# Side-chain swaps in a nanobody against a Pectobacterium DUF3168 protein

The nanobody covered a surface of the Pectobacterium DUF3168 domain-containing protein where a strand runs into a long loop, with a helix alongside. Tyrosines, prolines and aliphatic side chains filled the middle of this patch, and glutamates lay at its edges.

Target sequence: MTETDIYPLISDLSGGNVYPYIIPLNAEGEPAISPPWVVFSFVSQPSADVLCGPAETTSSVQFDVYAKTIAQAREICAEVIAALSPLAPGNQMLTQGHDTESSLYRCTAELQFID

Starting nanobody: QVQLQESGGGLVQAGGSLRLSCAASGNTSSILLMGWYRQAPGKERELVASIYDVGLPIYADSVKGRFTISRDNAKNTVYLQMNSLKPEDTAVYYCAAITFEGVYSSRGYFRSYQYWGQGTQVTVSS

Modelled complex:
């Protein structure tokens, strides 16, 4: 599983502000786009070996939604999870926070996909 | 270290076309994002277009529908096809690359660096 399996399902969310790993930057190295946006990254892709079954590849993908309010961040995060339902992900963890450097609220979903 | 070399700038009449190229050398396997910025006299340098290594392009609103960015990963080269050029497109065009380096974690942490080319002049006459 790669970025090209994920992006088409979520590309219209957050007003089209969906990017892998890092958002577009301006010449000063600051965000070139306005919130809200979604960043997604593959955080692990271990191959599972089981003693009595076939090996499976598990991809853990983290979705970070940034927005000016926590309510908007949560709403978009839920939309991301719903849009990924065709891939039948394991819903592992949702977390929320406030990113001091950006002064934005964040909702993070980490989902697991078996390939 | 990443080194960037632009080419393809020049003088063109309004409505014309140019194609810019930017070749990357050095530690090119770490390049996540390559793109083009431009700086007109007396203005700040602005993003024109960028493309991720997975082929996702991004455009400034002022160039959407006129400019096309593409990337040849085998050559570590990015191209900017500029069509329907306007006098307002007159600027020095800089290639930029964003690299990442880091250890995968449960939160996908990465460290990034931004590298610049020397720039190529594009002049669009009316």

Every structure and outcome described here was computed, and no affinity was measured. Residues are numbered sequentially along each chain, not by an antibody scheme.

## Trial 1: L56Y and G108D

Binder L56, in CDR2, rested against target Y7, while G108, in CDR3, had no lasting contact. With tyrosine and aspartate in their places, computed binding went down sharply. The variant could not be placed reliably on the target, so neither swap could be singled out, and both were dropped.

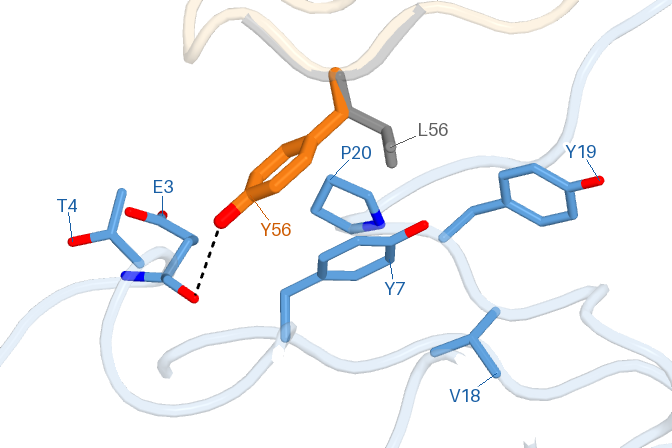
L56Y near target Y7, Y19 and P20, with the old side chain gray, the new one orange and target residues blue. Dashes in these pictures mark polar contacts in a single prediction; some don't hold up in repeat predictions, and the text doesn't count them.

## Trial 2: L32W

Tryptophan replaced the CDR1 leucine that touched target Y21 and I22. The swap was predicted to be strongly deleterious and was discarded. No dependable binding orientation emerged, perhaps because the indole was too large to fit against the loop.

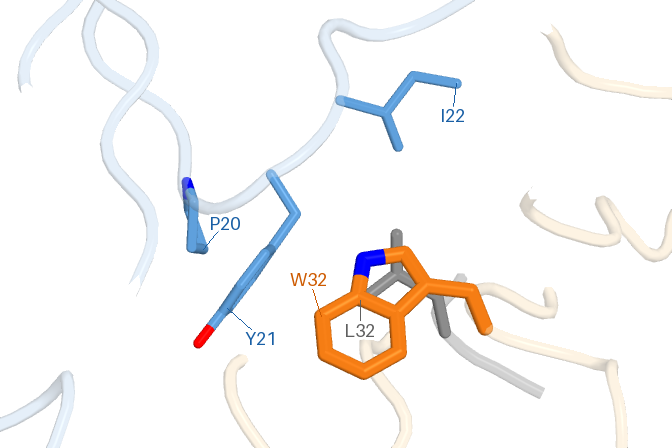
L32W beside target P20, Y21 and I22.

## Trial 3: Y104W

Binder Y104, which lay against target V43, became tryptophan. Computed binding held steady, and tyrosine stayed. The larger ring only grazed target V43 and S44, apparently finding little more surface to bury.

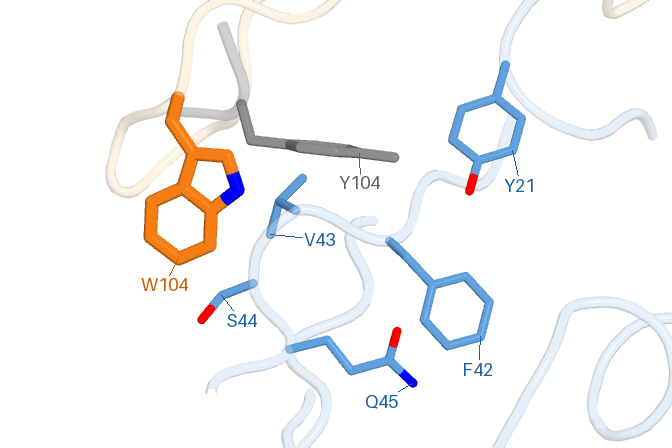
Y104W near target F42, V43 and S44.

## Trial 4: S112A

In CDR3, S112 brushed target I22. Swapping it for alanine was predicted to be neutral, so serine remained. Alanine made no persistent contact, suggesting that the hydroxyl had contributed little.

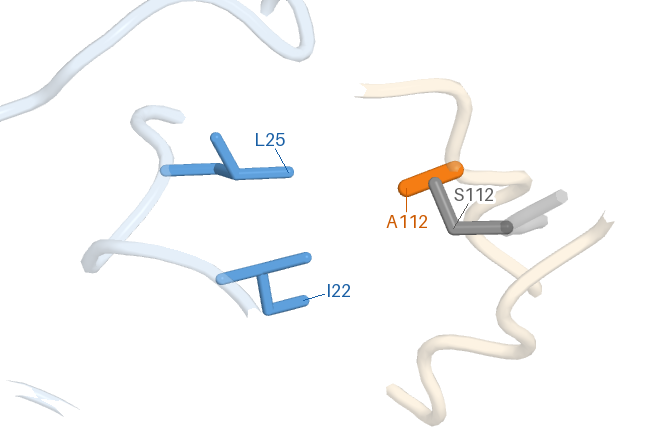
S112A with target I22 and L25.

## Trial 5: L56M

The binder leucine beside target Y7 was exchanged for methionine. This variant scored level with the working design and was not adopted. The flexible chain reached target P20 as well as Y7, without evident benefit.

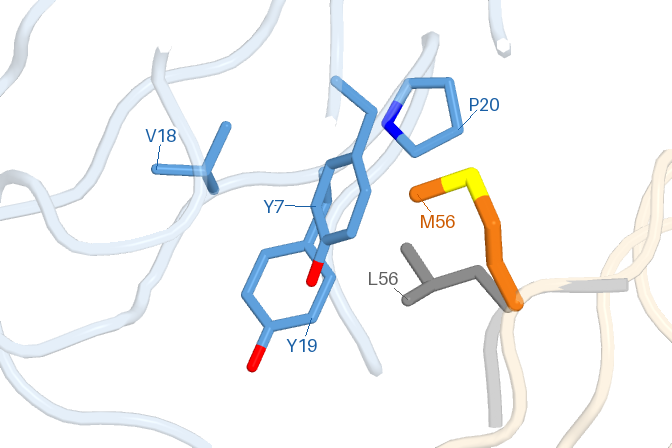
L56M among target Y7, Y19 and P20.

## Trial 6: Y52F and Y104V

Binder Y52 pressed against target Y19 and P20 and hydrogen-bonded to the backbone of I22. It became phenylalanine, while binder Y104, next to target V43, became valine. The modelled interface deteriorated, and both tyrosines were retained. The variant's placement was uncertain. Loss of the Y52 hydroxyl was a plausible cause, although Y104V may have contributed.

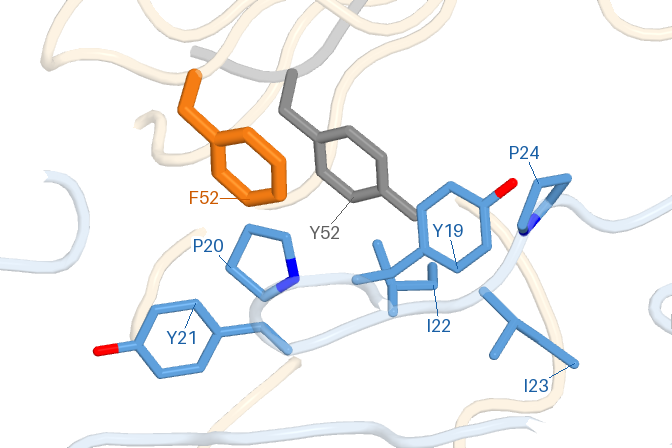
Y52F with target Y19 through P24.

## Trial 7: Y52I and G108S

Isoleucine replaced the same tyrosine, which met target Y19, P20 and I22, and serine replaced the binder's unengaged G108. The pair scored below the working design and was set aside. No trustworthy complex was obtained, possibly because isoleucine offers neither a flat ring nor a hydroxyl.

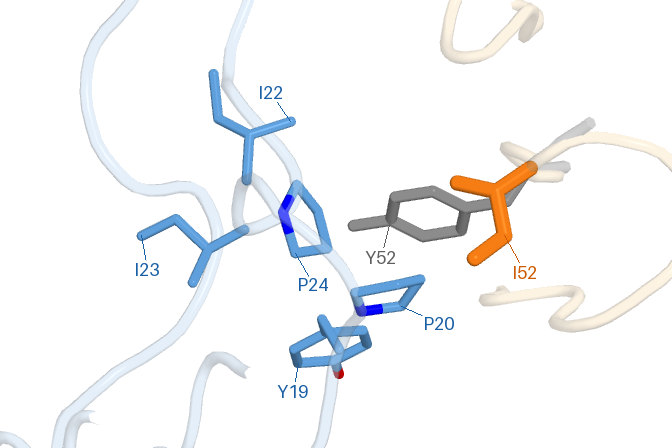
Y52I, overlaid on the earlier design's pose, near target Y19, P20 and I22.

## Trial 8: V54T

Binder V54, which touched E3 in the target helix, was changed to the similarly shaped threonine. Computed binding went down, and valine was kept. Threonine still met E3, so the contacts did not explain the loss, though the site may prefer a methyl group to a hydroxyl.

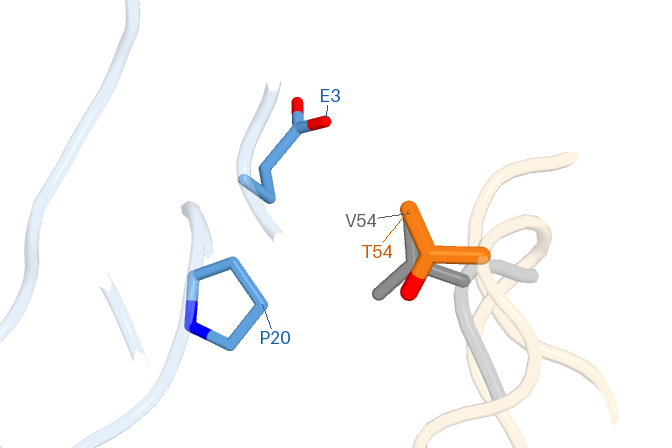
V54T beside target E3 and P20.

## Trial 9: I58V and F100Y

Binder I58, lying on target Y19 and P24, was shortened to valine, and F100, which had no regular partner, became tyrosine. Together the swaps were predicted to stabilize the complex, and both entered the working design. Valine preserved the isoleucine's contacts, while Y100 settled against target Y21. That meeting of aromatic side chains may explain the gain, but neither swap was tested alone.

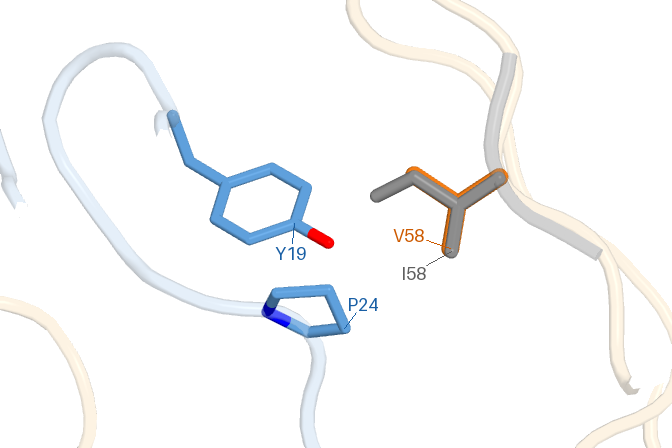
I58V with target Y19 and P24.

## Trial 10: S112P

Proline was placed at binder position 112, where serine only skimmed target I22. The modelled interface improved, and the swap was carried forward. P112 nestled against target I22 and L25, and binder R111 gained a salt bridge to target E30. Since alanine had changed little, the benefit probably came from the proline ring, which adds nonpolar surface and restricts the backbone.

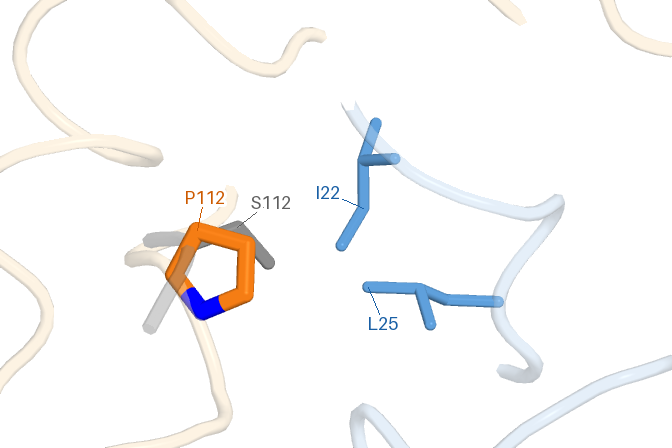
S112P beside target I22 and L25.

## Trial 11: S50Y and Y52K

Binder S50, in glancing contact with target P24, became tyrosine, and lysine replaced Y52 against target Y19, P20 and I22. The variant scored far below the working design and was rejected. It had no well-defined binding mode. Crowding at position 50 or a charge in the largely nonpolar site at 52 could have been responsible.

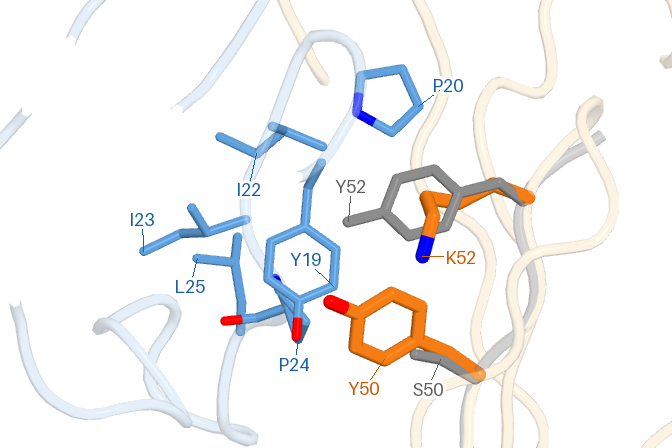
S50Y and Y52K, overlaid on the earlier design's pose, near target Y19, P20, I22 and P24.

## Trial 12: Y52N

Binder Y52 alone, with its contacts to target Y19, P20 and the I22 backbone, was swapped for asparagine. Computed binding went down steeply, so tyrosine stayed. The complex could not be modelled with confidence. Asparagine can form hydrogen bonds, but it was probably too short to reach the backbone or cover the same surface.

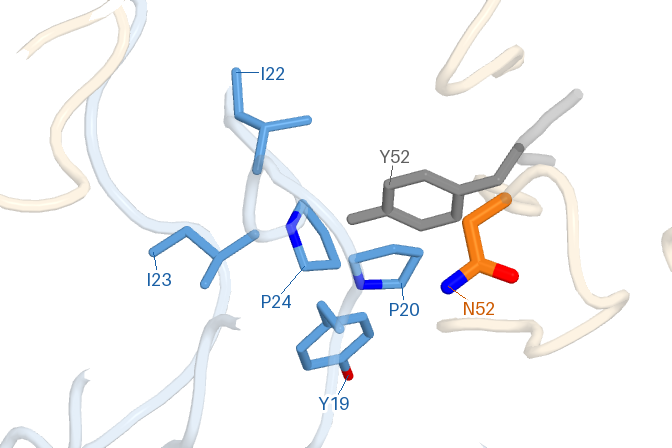
Y52N near target Y19, P20 and I22.

## Trial 13: L32D

Aspartate replaced binder L32, which now leaned on target Y21. The swap was predicted to destabilize the complex greatly and was not kept. D32 touched target I22 instead, while binder V54 lost target E3 and binder V103 lost target I22. A carboxylate is costly to shield from water, and together with L32W this suggested a need for moderate, nonpolar bulk.

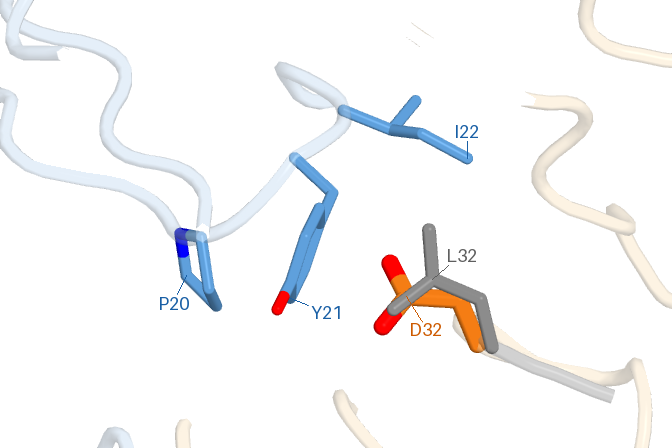
L32D with target P20, Y21 and I22.

## Trial 14: G108S

Binder G108, still without a steady partner, was changed to serine on its own. The effect was predicted to be neutral, and glycine remained. Serine made only faint contact with target D99. This tolerance pointed to Y52I as the likelier cause of the loss in trial 7, although the background had since changed.

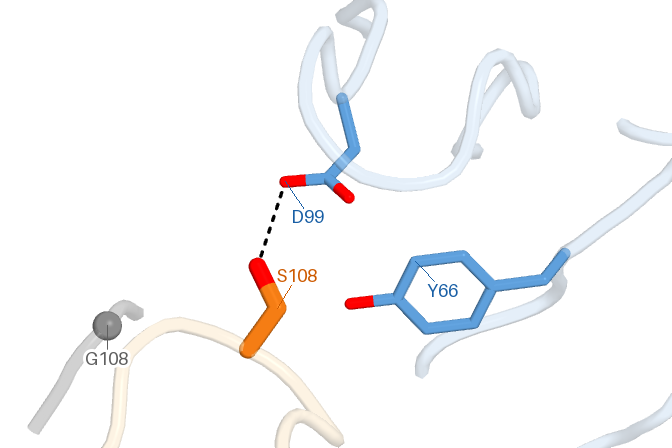
G108S near target Y66 and D99, with the old binder overlaid on the new pose.

## Trial 15: V54M

Methionine took the place of binder V54, whose only partner was target E3. Computed binding went up, and M54 joined the working design. It reached E3, T4 and Y7 on the target helix and P20 on the strand. A longer nonpolar chain apparently spanned a space that neither valine nor threonine could fill.

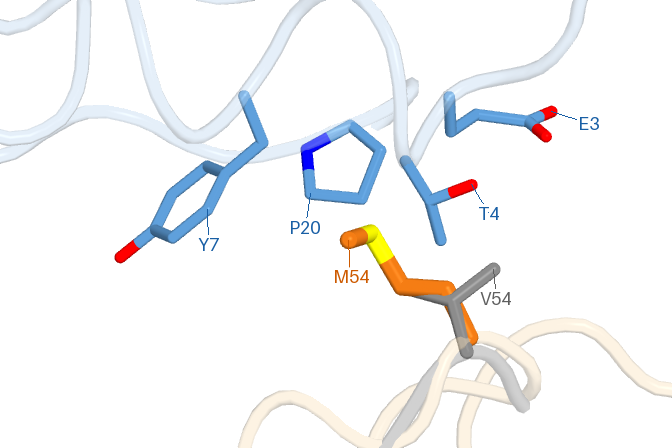
V54M among target E3, T4, Y7 and P20.

## Trial 16: L56M

Binder L56, now against target Y7 and Y19, was again swapped for methionine. This time the modelled interface deteriorated, and leucine was retained. M56 touched target Y7 and P20, but binder M54 lost T4 and Y7, and binder R111 lost a hydrogen bond to the backbone of target E28. The methionines may have competed for the same space, which would explain why the swap had been neutral beside the smaller V54.

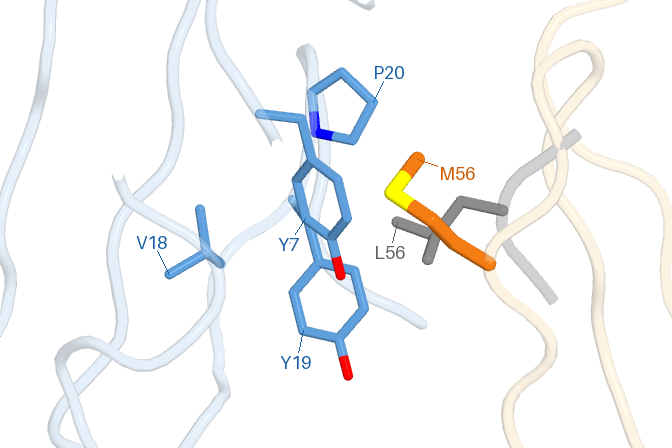
L56M near target Y7, Y19 and P20.

## Trial 17: L56Y and P112F

Tyrosine replaced binder L56 on target Y7 and Y19, and phenylalanine replaced binder P112 on target I22 and L25. The combination was predicted to be highly deleterious and was abandoned. The nanobody shifted, leaving Y56 on target Y7 and F112 on target Y21 and I22. Binder Y37 and F110 picked up target L25 and Y21, respectively, but M54 lost target T4 and Y7, and Y100 lost target Y21. Either new ring may have been too bulky for the original fit.

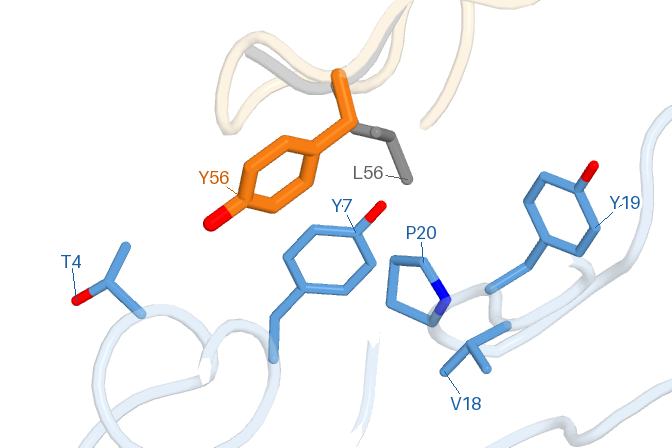
L56Y with target T4, Y7, Y19 and P20.

## Trial 18: L56V

The binder leucine touching target Y7 and Y19 was trimmed to valine. Computed binding was essentially unchanged, and the working design stood. Valine kept both partners, so a smaller branched side chain seemed sufficient.

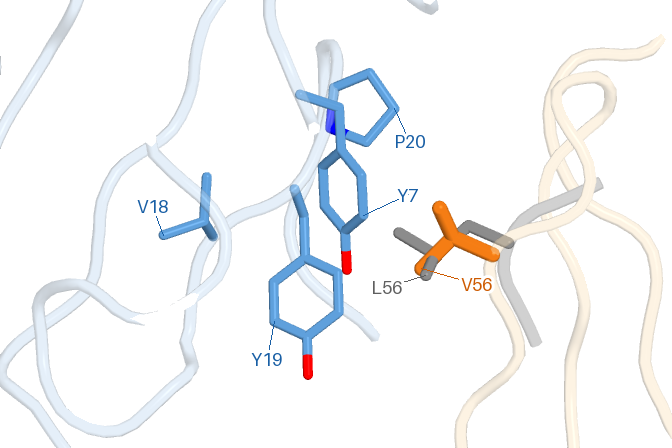
L56V beside target Y7, V18, Y19 and P20.

## The design with V54M, I58V, F100Y and S112P

The best design carried these four swaps. It scored far above the starting nanobody, and its interface was predicted with confidence.

Final nanobody: QVQLQESGGGLVQAGGSLRLSCAASGNTSSILLMGWYRQAPGKERELVASIYDMGLPVYADSVKGRFTISRDNAKNTVYLQMNSLKPEDTAVYYCAAITYEGVYSSRGYFRPYQYWGQGTQVTVSS

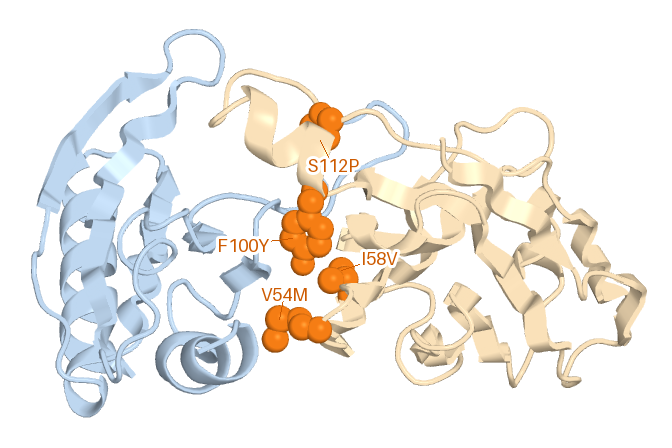
The final complex, with the target pale blue, the binder pale orange and the side chains changed by V54M, I58V, F100Y and S112P as orange spheres.

## What this target wants from a binder

The predictions favored closely fitted nonpolar contacts, supported by hydrogen bonds to the target backbone. In CDR2, this meant tyrosine at 52 to cover target Y19 and P20 and bond to I22, and methionine at 54 to reach the helix. Compact aliphatic residues suited the neighboring positions, with leucine or valine at 56 and valine at 58, the latter tested only together with Y100.

Along the target loop, the favored arrangement placed binder L32 and Y100 against Y21, and proline at 112 against I22 and L25. Framework residues Y37, R45 and W116 also met this loop but were never varied. Single swaps at binder positions 104 and 108 brought no predicted gain.

The models argued against replacing Y52, putting tryptophan or aspartate at 32, using threonine at 54, or placing methionine at 56 beside M54. Tyrosine at 56 was also suspect, though it appeared only in paired swaps.